# Designing an antibody against a Myb-like domain

Our target was the Myb-like domain-containing protein from Candidatus Woesearchaeota.

The target sequence: MKQRQELIRPWTSEEEDLLRKTYPTTSDEEIRRIFGRSIESIKGKVYRLRIRRDWRVIKEKLSRKTKERWARIKEGQKNTS

The starting antibody Fv, with heavy and light chains each numbered sequentially: VH: EVQLVESGGGLVQPGGSLRLSCAASEFTISDNFMSWVRQAPGKGLEWVSVIEVDGKTSYADSVKGRFTISRDSSKNTLYLQMNSLRAEDTAVYYCAREMVILKDKYWGQGTLVTVSS VL: DIQMTQPPSPLFASVGDRVTITCRASQSVGNFRAWYQQKPGKAPKLLIYKPAGDTSGVPSRFSGSGSETEFTLTISSLQPDDFATYYCQQSYSDVWTFGQGTKVEIK

Predicted complex (target, then binder):
Amino acid sequence: MKQRQELIRPWTSEEEDLLRKTYPTTSDEEIRRIFGRSIESIKGKVYRLRIRRDWRVIKEKLSRKTKERWARIKEGQKNTS
Amino acid sequence: EVQLVESGGGLVQPGGSLRLSCAASEFTISDNFMSWVRQAPGKGLEWVSVIEVDGKTSYADSVKGRFTISRDSSKNTLYLQMNSLRAEDTAVYYCAREMVILKDKYWGQGTLVTVSS
Amino acid sequence: DIQMTQPPSPLFASVGDRVTITCRASQSVGNFRAWYQQKPGKAPKLLIYKPAGDTSGVPSRFSGSGSETEFTLTISSLQPDDFATYYCQQSYSDVWTFGQGTKVEIK
Repeated sequence: MKQRQELIRPWTSEEEDLLRKTYPTTSDEEIRRIFGRSIESIKGKVYRLRIRRDWRVIKEKLSRKTKERWARIKEGQKNTS
Repeated sequence: EVQLVESGGGLVQPGGSLRLSCAASEFTISDNFMSWVRQAPGKGLEWVSVIEVDGKTSYADSVKGRFTISRDSSKNTLYLQMNSLRAEDTAVYYCAREMVILKDKYWGQGTLVTVSS
Repeated sequence: DIQMTQPPSPLFASVGDRVTITCRASQSVGNFRAWYQQKPGKAPKLLIYKPAGDTSGVPSRFSGSGSETEFTLTISSLQPDDFATYYCQQSYSDVWTFGQGTKVEIK
């Protein structure tokens, strides 16, 4: 058990509850910002709590962001033309 | 009680440098996302920089290349090294702890940096 | 950068009023949106951070609502202590941004 000398910020029950609510539908980049923790810490906790991704929702969010980015690029091209 | 105390502000000429410090009590700087936010006199809030738990840093475009956020775990202190200072960098600089649970989200009292010839 | 636009200052109101301040983002900020309160001579105070849910230590008269591009701070019954400047913030992108602020002043 010596491997956790660096574990000076244990997970609280409030954080665990929020993780159950948010992890299934929140991307890796977003989830680490919500918790202010490394993605490795989050994924380790998710594994121990047996929390799963809702990949249909995750994929839909990413597709929407891609479409929105493309729309901004096209709008910027019209403004410069 | 959680406290953040900024220091190191003062009057400096354009092109000069300053290092701001933010001493923390009752929590460990390196276990948290820590940020700097500034506010020019009579103006709104402007985010400056964040350092994440894993050491990743991000900067506002207005300071990128000139400012460096860092921390020293042995002193439990956050730093902002400010180089090539400009008049528009004149502001009160706050350090802040970023938390997912808002019970303990804290800002320091701020330290004034004045860049003037 | 994501632009955050608030109503211009000042916003005049009386004690007891329902006050709403709407922030518009130039693009979606997902759930990464927040509201801050600042009084003269003091550091800003976080009121609402959407991902966190319940906000301990903040009076229940403060609430947030809205979408990923247009979201609102509501003060259900303005109290004397609530005359302050309010900022919206996004932390969705790597470059975080605040709105320009909206000062709530006594009518």

Every structure and binding outcome here came from computation rather than measurement.

## Heavy aspartate 31 to tyrosine and methionine 99 to aspartate

When these two mutations went in, what we saw was looser predicted binding. In the parent, meaning the best design so far, heavy Asp31 lay against target Arg9 and hydrogen-bonded to it through the backbone, while heavy Met99 just grazed it. An aspartate near that arginine might have looked attractive, but this design had no reliable bound structure, and we could not separate the two effects.

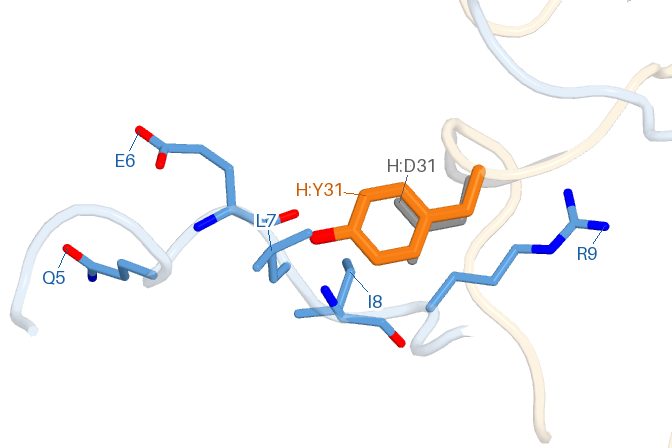
Heavy aspartate 31 to tyrosine, overlaid on the parent's pose near target residues Gln5 to Arg9, with the old side chain gray, the new one orange and the target blue. Dashes in these pictures mark polar contacts in a single prediction; the text follows the consensus of the predictions, so the two can differ.

## Light tyrosine 49 to lysine

The prediction flagged this mutation as a possible affinity loss. Light Tyr49, a framework residue, had brushed target Arg33 and Ile34, and with lysine the binding mode became uncertain. Perhaps a positive charge was unwelcome so near an arginine.

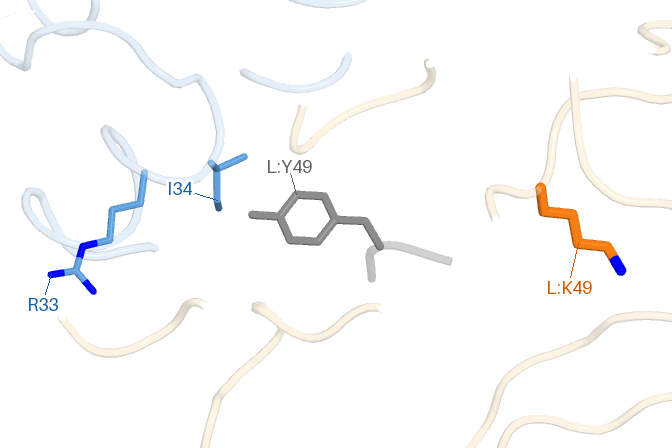
Light tyrosine 49 to lysine, overlaid on the parent's pose beside target Arg33 and Ile34.

## Heavy phenylalanine 33 to tyrosine and glutamate 52 to glutamine

With this pair in place, the modelled antibody engaged the target less well than the parent did. Heavy Phe33 had rested on target Arg33 and Gly36, and heavy Glu52 had formed a salt bridge with target Arg32. No dependable complex emerged. Glutamine's lack of charge was a plausible cause, though this design alone could not establish it.

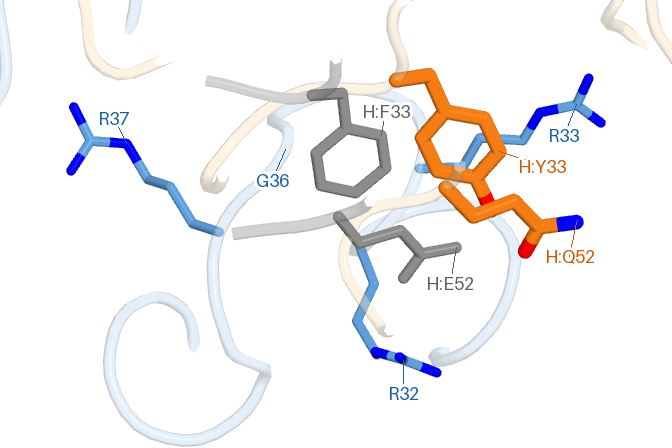
Heavy phenylalanine 33 to tyrosine and glutamate 52 to glutamine, with target Arg32, Arg33, Gly36 and Arg37.

## Heavy phenylalanine 33 to tryptophan and methionine 99 to glycine

When these mutations were introduced, predicted binding held about steady, and the parent stayed. The larger ring of heavy Trp33 still covered target Gly36 but left Arg33, and heavy Gly99 gave up the faint contact with target Arg9. Heavy Lys56 also no longer sat near target Arg33, so reduced repulsion may have offset the lost packing.

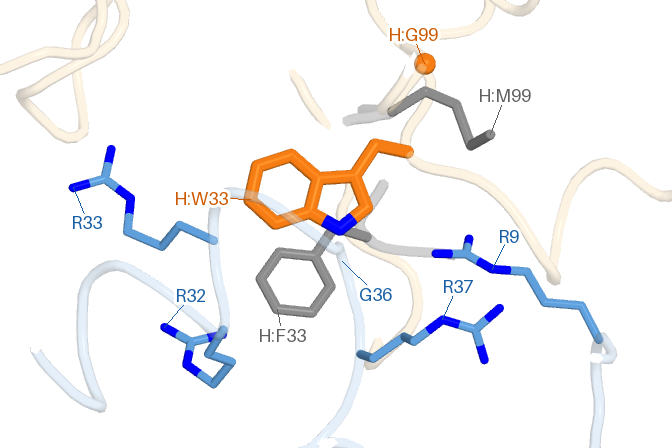
Heavy phenylalanine 33 to tryptophan and methionine 99 to glycine, with target Arg9, Arg33 and Gly36.

## Light glutamine 27 to asparagine and aspartate 94 to glutamine

This pair was flagged as possibly neutral for predicted affinity, and it was not kept. Light Gln27 had only skimmed target Arg72. Light Asp94 had made a salt bridge with target Arg33, but also lay near the negative target Glu29. Neither replacement held a contact, so an attraction and a repulsion may have cancelled. Elsewhere, heavy Thr28 reached target Leu7, and heavy Lys56 again stood clear of target Arg33.

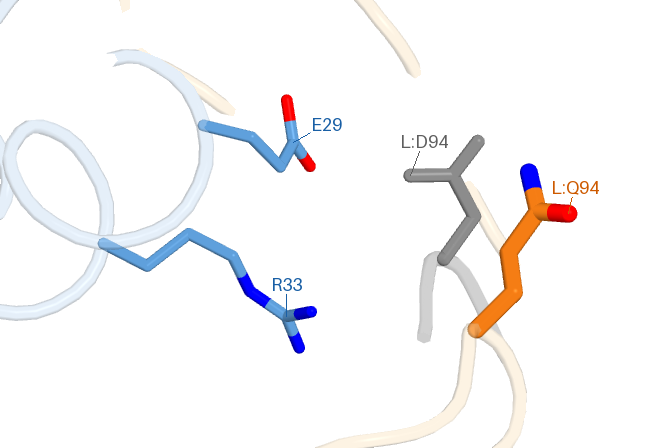
Light aspartate 94 to glutamine, with target Glu29 and Arg33.

## Heavy aspartate 31 to glycine and light proline 51 to valine

With these in place, the target was predicted to be held about as well as by the parent, which we retained. Heavy Gly31 stopped packing against target Arg9 but kept the backbone hydrogen bond, which needed no side chain. Light Val51 met target Ile34 as the similarly nonpolar proline had, although light Phe32 lost touch with that residue.

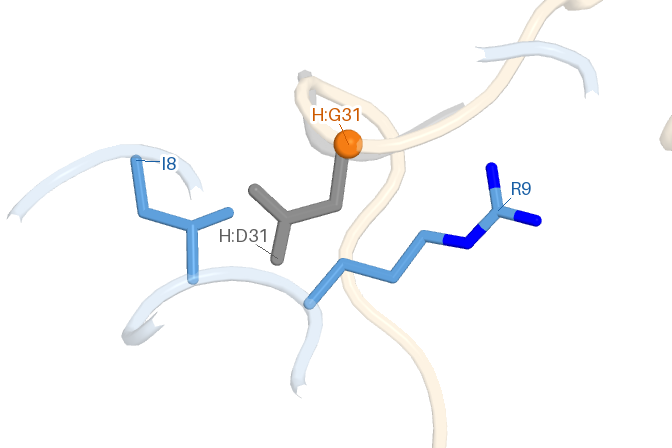
Heavy aspartate 31 to glycine, with target Ile8 and Arg9.

## Heavy valine 53 to isoleucine and light tyrosine 92 to phenylalanine

Once these went in, we saw weaker computed binding. Heavy Val53 had grazed target Gly36, while light Tyr92 leaned on target Lys65 and made a backbone hydrogen bond to target Arg33. Both mutations were conservative, yet the antibody could no longer be placed with confidence. The added carbon or the missing hydroxyl could have been responsible.

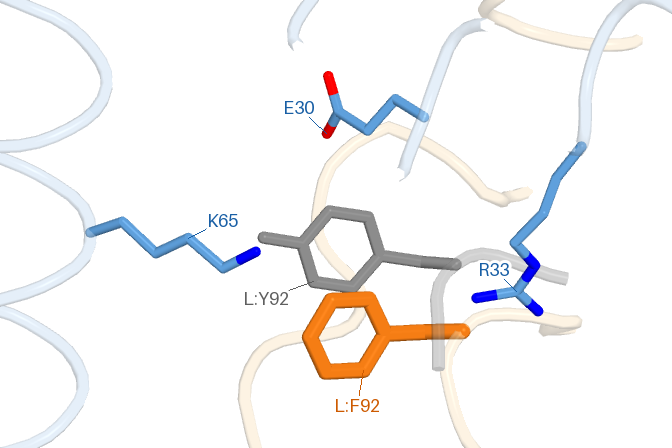
Light tyrosine 92 to phenylalanine, with target Glu30, Arg33 and Lys65.

## Heavy phenylalanine 33 to histidine and light aspartate 94 to tyrosine

Here the computed flag was a possible drop in affinity. Both original residues had contacted target Arg33, heavy Phe33 by packing and light Asp94 by a salt bridge. Disturbing two partners of one arginine may have been too much, but we had no trustworthy complex to inspect.

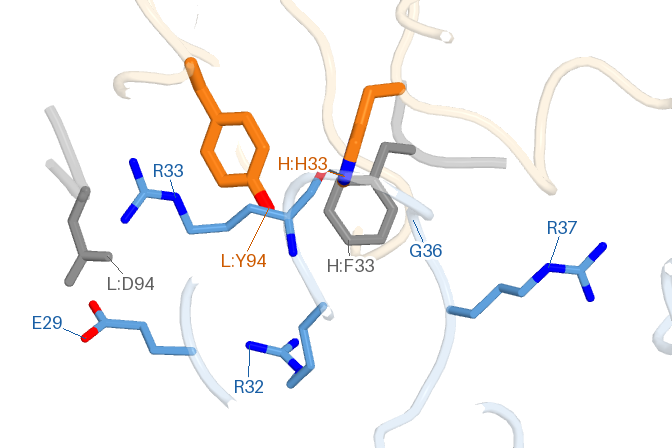
Heavy phenylalanine 33 to histidine and light aspartate 94 to tyrosine, with target Glu29, Arg32, Arg33 and Gly36.

## Light serine 28 to lysine

With lysine here, modelled engagement roughly matched the parent's, and the mutation was set aside. Light Ser28 had no lasting contact, and the lysine only just reached target Glu68. The charges were complementary, but so glancing an encounter probably added little.

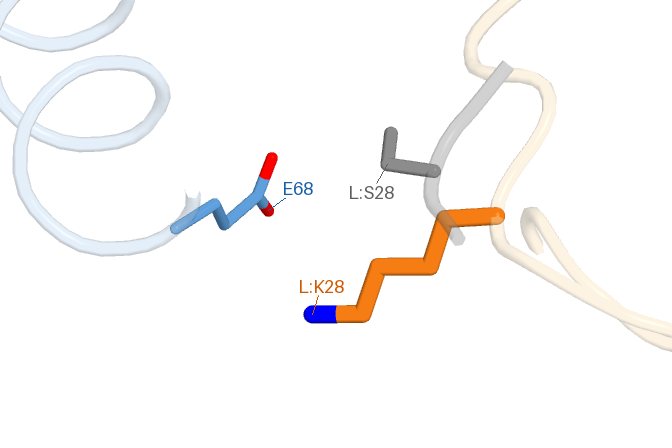
Light serine 28 to lysine, with target Glu68.

## Light aspartate 94 to tyrosine

When this mutation went in alone, we saw looser predicted binding. The parent's salt bridge to target Arg33 gave way to an uncertain binding mode. Remember, though, that the design with glutamine here had lost that bridge at no clear cost. Tyrosine's bulky ring was therefore a likelier problem than the missing charge.

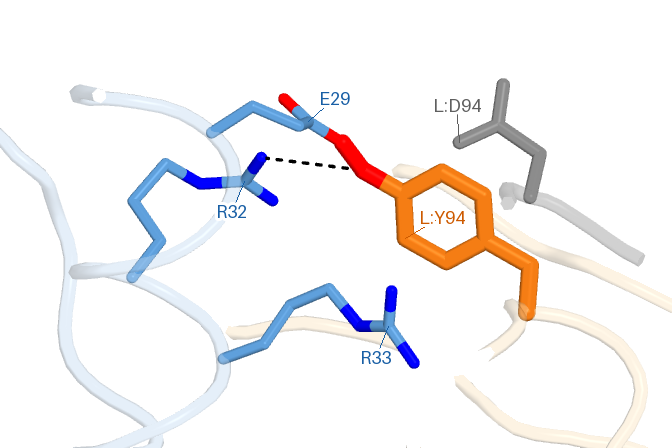
Light aspartate 94 to tyrosine, with target Glu29, Arg32 and Arg33.

## Heavy glutamate 52 to alanine

This design was flagged for a possible loss of predicted affinity. Alanine could not reproduce heavy Glu52's salt bridge to target Arg32, and no convincing complex was found. Both designs that removed this charge had now fared worse, suggesting that the bridge anchored the interface. Our parent was still the starting antibody.

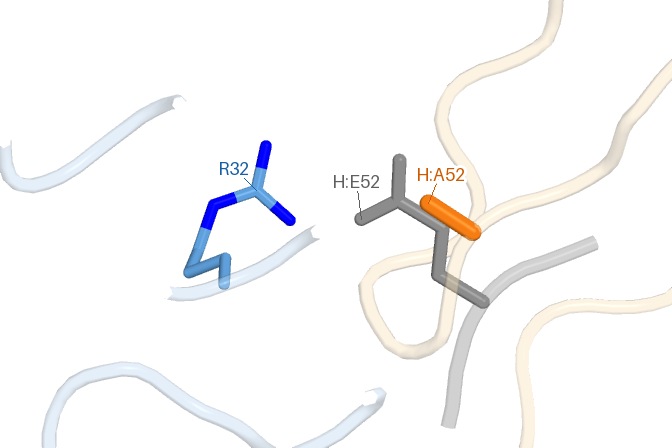
Heavy glutamate 52 to alanine, with target Arg32.

## Heavy aspartate 54 to glutamate and light phenylalanine 32 to glycine

With this pair in place, the antibody was predicted to engage the target better, and it became the parent. Heavy Asp54 had made no stable contact, whereas the longer glutamate reached target Ser38, albeit near the like-charged target Glu40.

Light Phe32 had covered target Glu30, Arg33 and Ile34, and glycine merely brushed Glu30. However, that target glutamate gained a backbone hydrogen bond from light Asn31 and packing from light Tyr92. Removing the ring may have let those neighbours settle closer, although neither mutation could be credited alone.

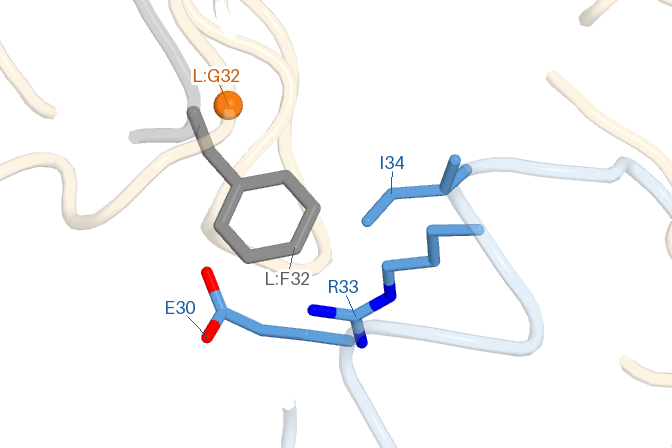
Light phenylalanine 32 to glycine, with target Glu30, Arg33 and Ile34.

## Heavy valine 100 to leucine

When leucine was introduced, what we saw was tighter predicted binding, and we carried it forward. Heavy Val100 had originally touched target Ile34 and Phe35, but it had no persistent contact in this parent, and the leucine made none either.

The benefit seemed indirect, perhaps through a shift of the third heavy loop. Heavy Met99 now packed against target Arg9, heavy Ile101 traded target Glu14 for the better-matched hydrophobic Ile34, and heavy Glu54 gained a hydrogen bond to the backbone of target Ile39.

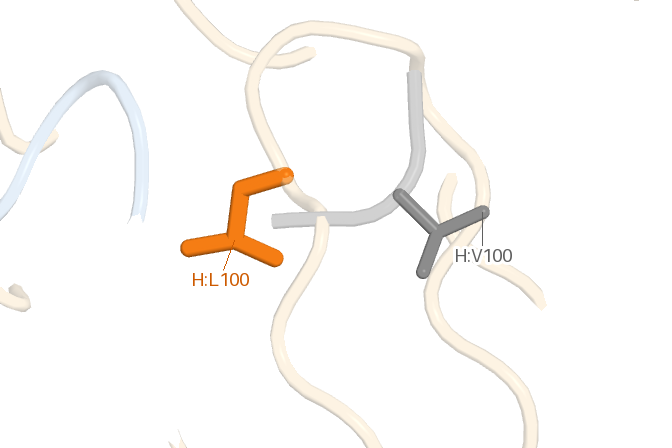
Heavy valine 100 to leucine, with the old binder overlaid on the new pose and no target residue near enough to draw.

## Heavy phenylalanine 33 to tyrosine

The prediction flagged this one as making little apparent difference to affinity, so phenylalanine stayed. Heavy Tyr33 still lay on target Arg33 and Gly36 and added a hydrogen bond to target Arg32. But it left target Arg37, and heavy Asp31 lost its backbone bond to target Arg9, so the changes may have balanced. Though the parent differed, this tolerance pointed to heavy Gln52 as the trouble in the earlier pairing.

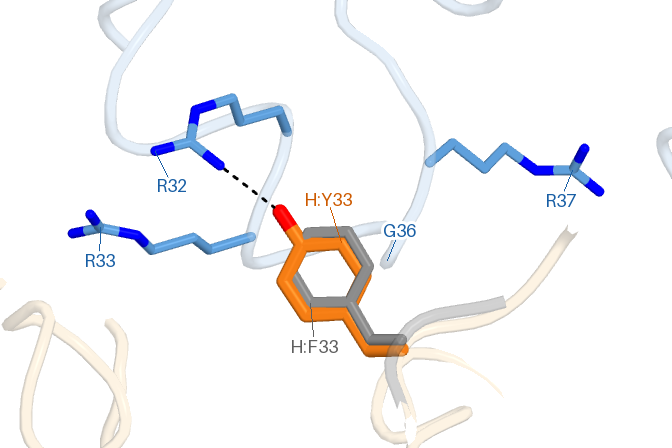
Heavy phenylalanine 33 to tyrosine, with target Arg32, Arg33, Gly36 and Arg37.

## Heavy aspartate 31 to glutamine and asparagine 32 to tyrosine

With both in place, computed engagement surpassed the parent's, and both were kept. Heavy Gln31 preserved the backbone bond to target Arg9, hydrogen-bonded to the backbone of target Glu6, and lay along target Leu7, Ile8 and Arg9. Its longer, neutral side chain could donate hydrogen bonds, which plausibly suited this stretch.

Heavy Tyr32 still packed against target Arg9, without asparagine's hydrogen bond. Heavy Met99 gained target Glu15, while heavy Phe33 left target Arg37 and heavy Glu54 lost its bond to target Ile39. We could credit only the pair.

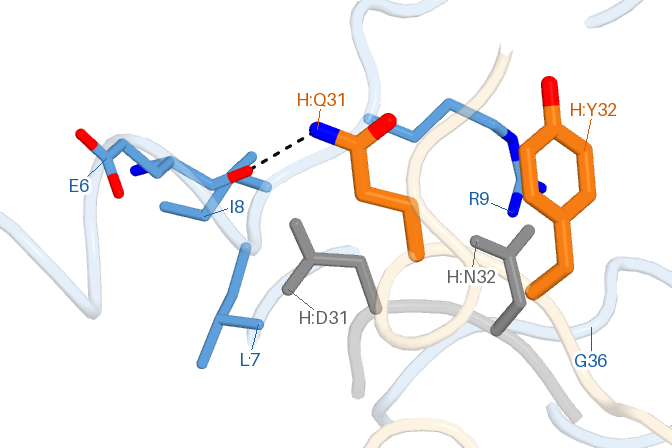
Heavy aspartate 31 to glutamine and asparagine 32 to tyrosine, with target Glu6, Leu7, Ile8 and Arg9.

## Heavy isoleucine 101 to tyrosine

When tyrosine went in here, modelled binding loosened, and the parent stood. Heavy Ile101 had nestled against target Leu18, Ile34 and Phe35, whereas tyrosine retained only Leu18. Heavy Gln31 also lost its hold on target Glu6, Leu7 and Ile8. The larger, more polar side chain probably fitted this hydrophobic patch poorly and displaced the antibody.

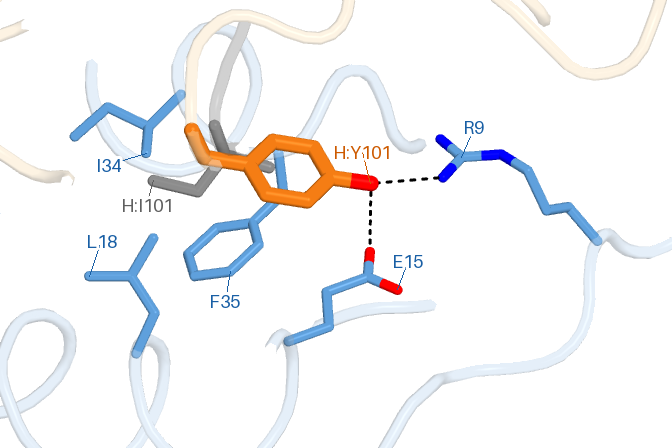
Heavy isoleucine 101 to tyrosine, with target Leu18, Ile34 and Phe35.

## The best design and what the target favored

The best design combined heavy Gln31, Tyr32, Glu54 and Leu100 with light Gly32. It was predicted to bind far better than the starting antibody, with moderate confidence in its interface.

Its sequence: VH: EVQLVESGGGLVQPGGSLRLSCAASEFTISQYFMSWVRQAPGKGLEWVSVIEVEGKTSYADSVKGRFTISRDSSKNTLYLQMNSLRAEDTAVYYCAREMLILKDKYWGQGTLVTVSS VL: DIQMTQPPSPLFASVGDRVTITCRASQSVGNGRAWYQQKPGKAPKLLIYKPAGDTSGVPSRFSGSGSETEFTLTISSLQPDDFATYYCQQSYSDVWTFGQGTKVEIK

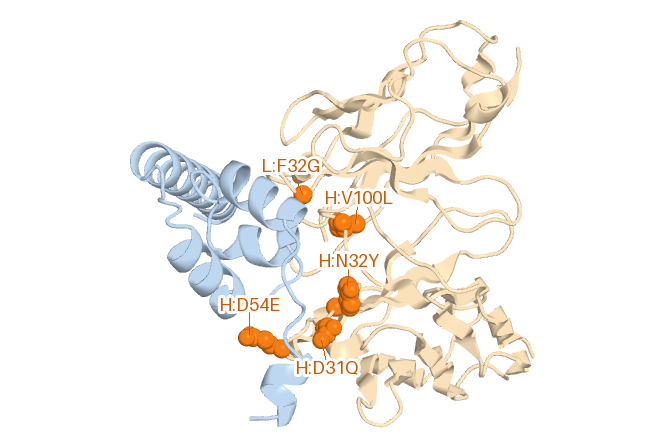
The whole final complex, with the target pale blue, the binder pale orange and side chains that differ from the start as orange spheres.

So what did this target want? The predictions favored an acid at heavy 52 for target Arg32, and a branched hydrophobic residue at heavy 101 for target Leu18, Ile34 and Phe35, helped indirectly by leucine at heavy 100. Over target Gly36, heavy 33 accepted phenylalanine, tyrosine or tryptophan. Along target Glu6 to Arg9, heavy Gln31 and Tyr32 were favored together.

Around target Glu30, Arg33 and Lys65, the favored arrangement used light Tyr92 and the backbone of light Asn31, with a small residue at light 32 that came paired with heavy Glu54. Light Asp94 bridged to target Arg33, although glutamine appeared acceptable.

The predictions argued against neutralizing heavy 52, placing lysine at light 49, or putting tyrosine at light 94 or heavy 101.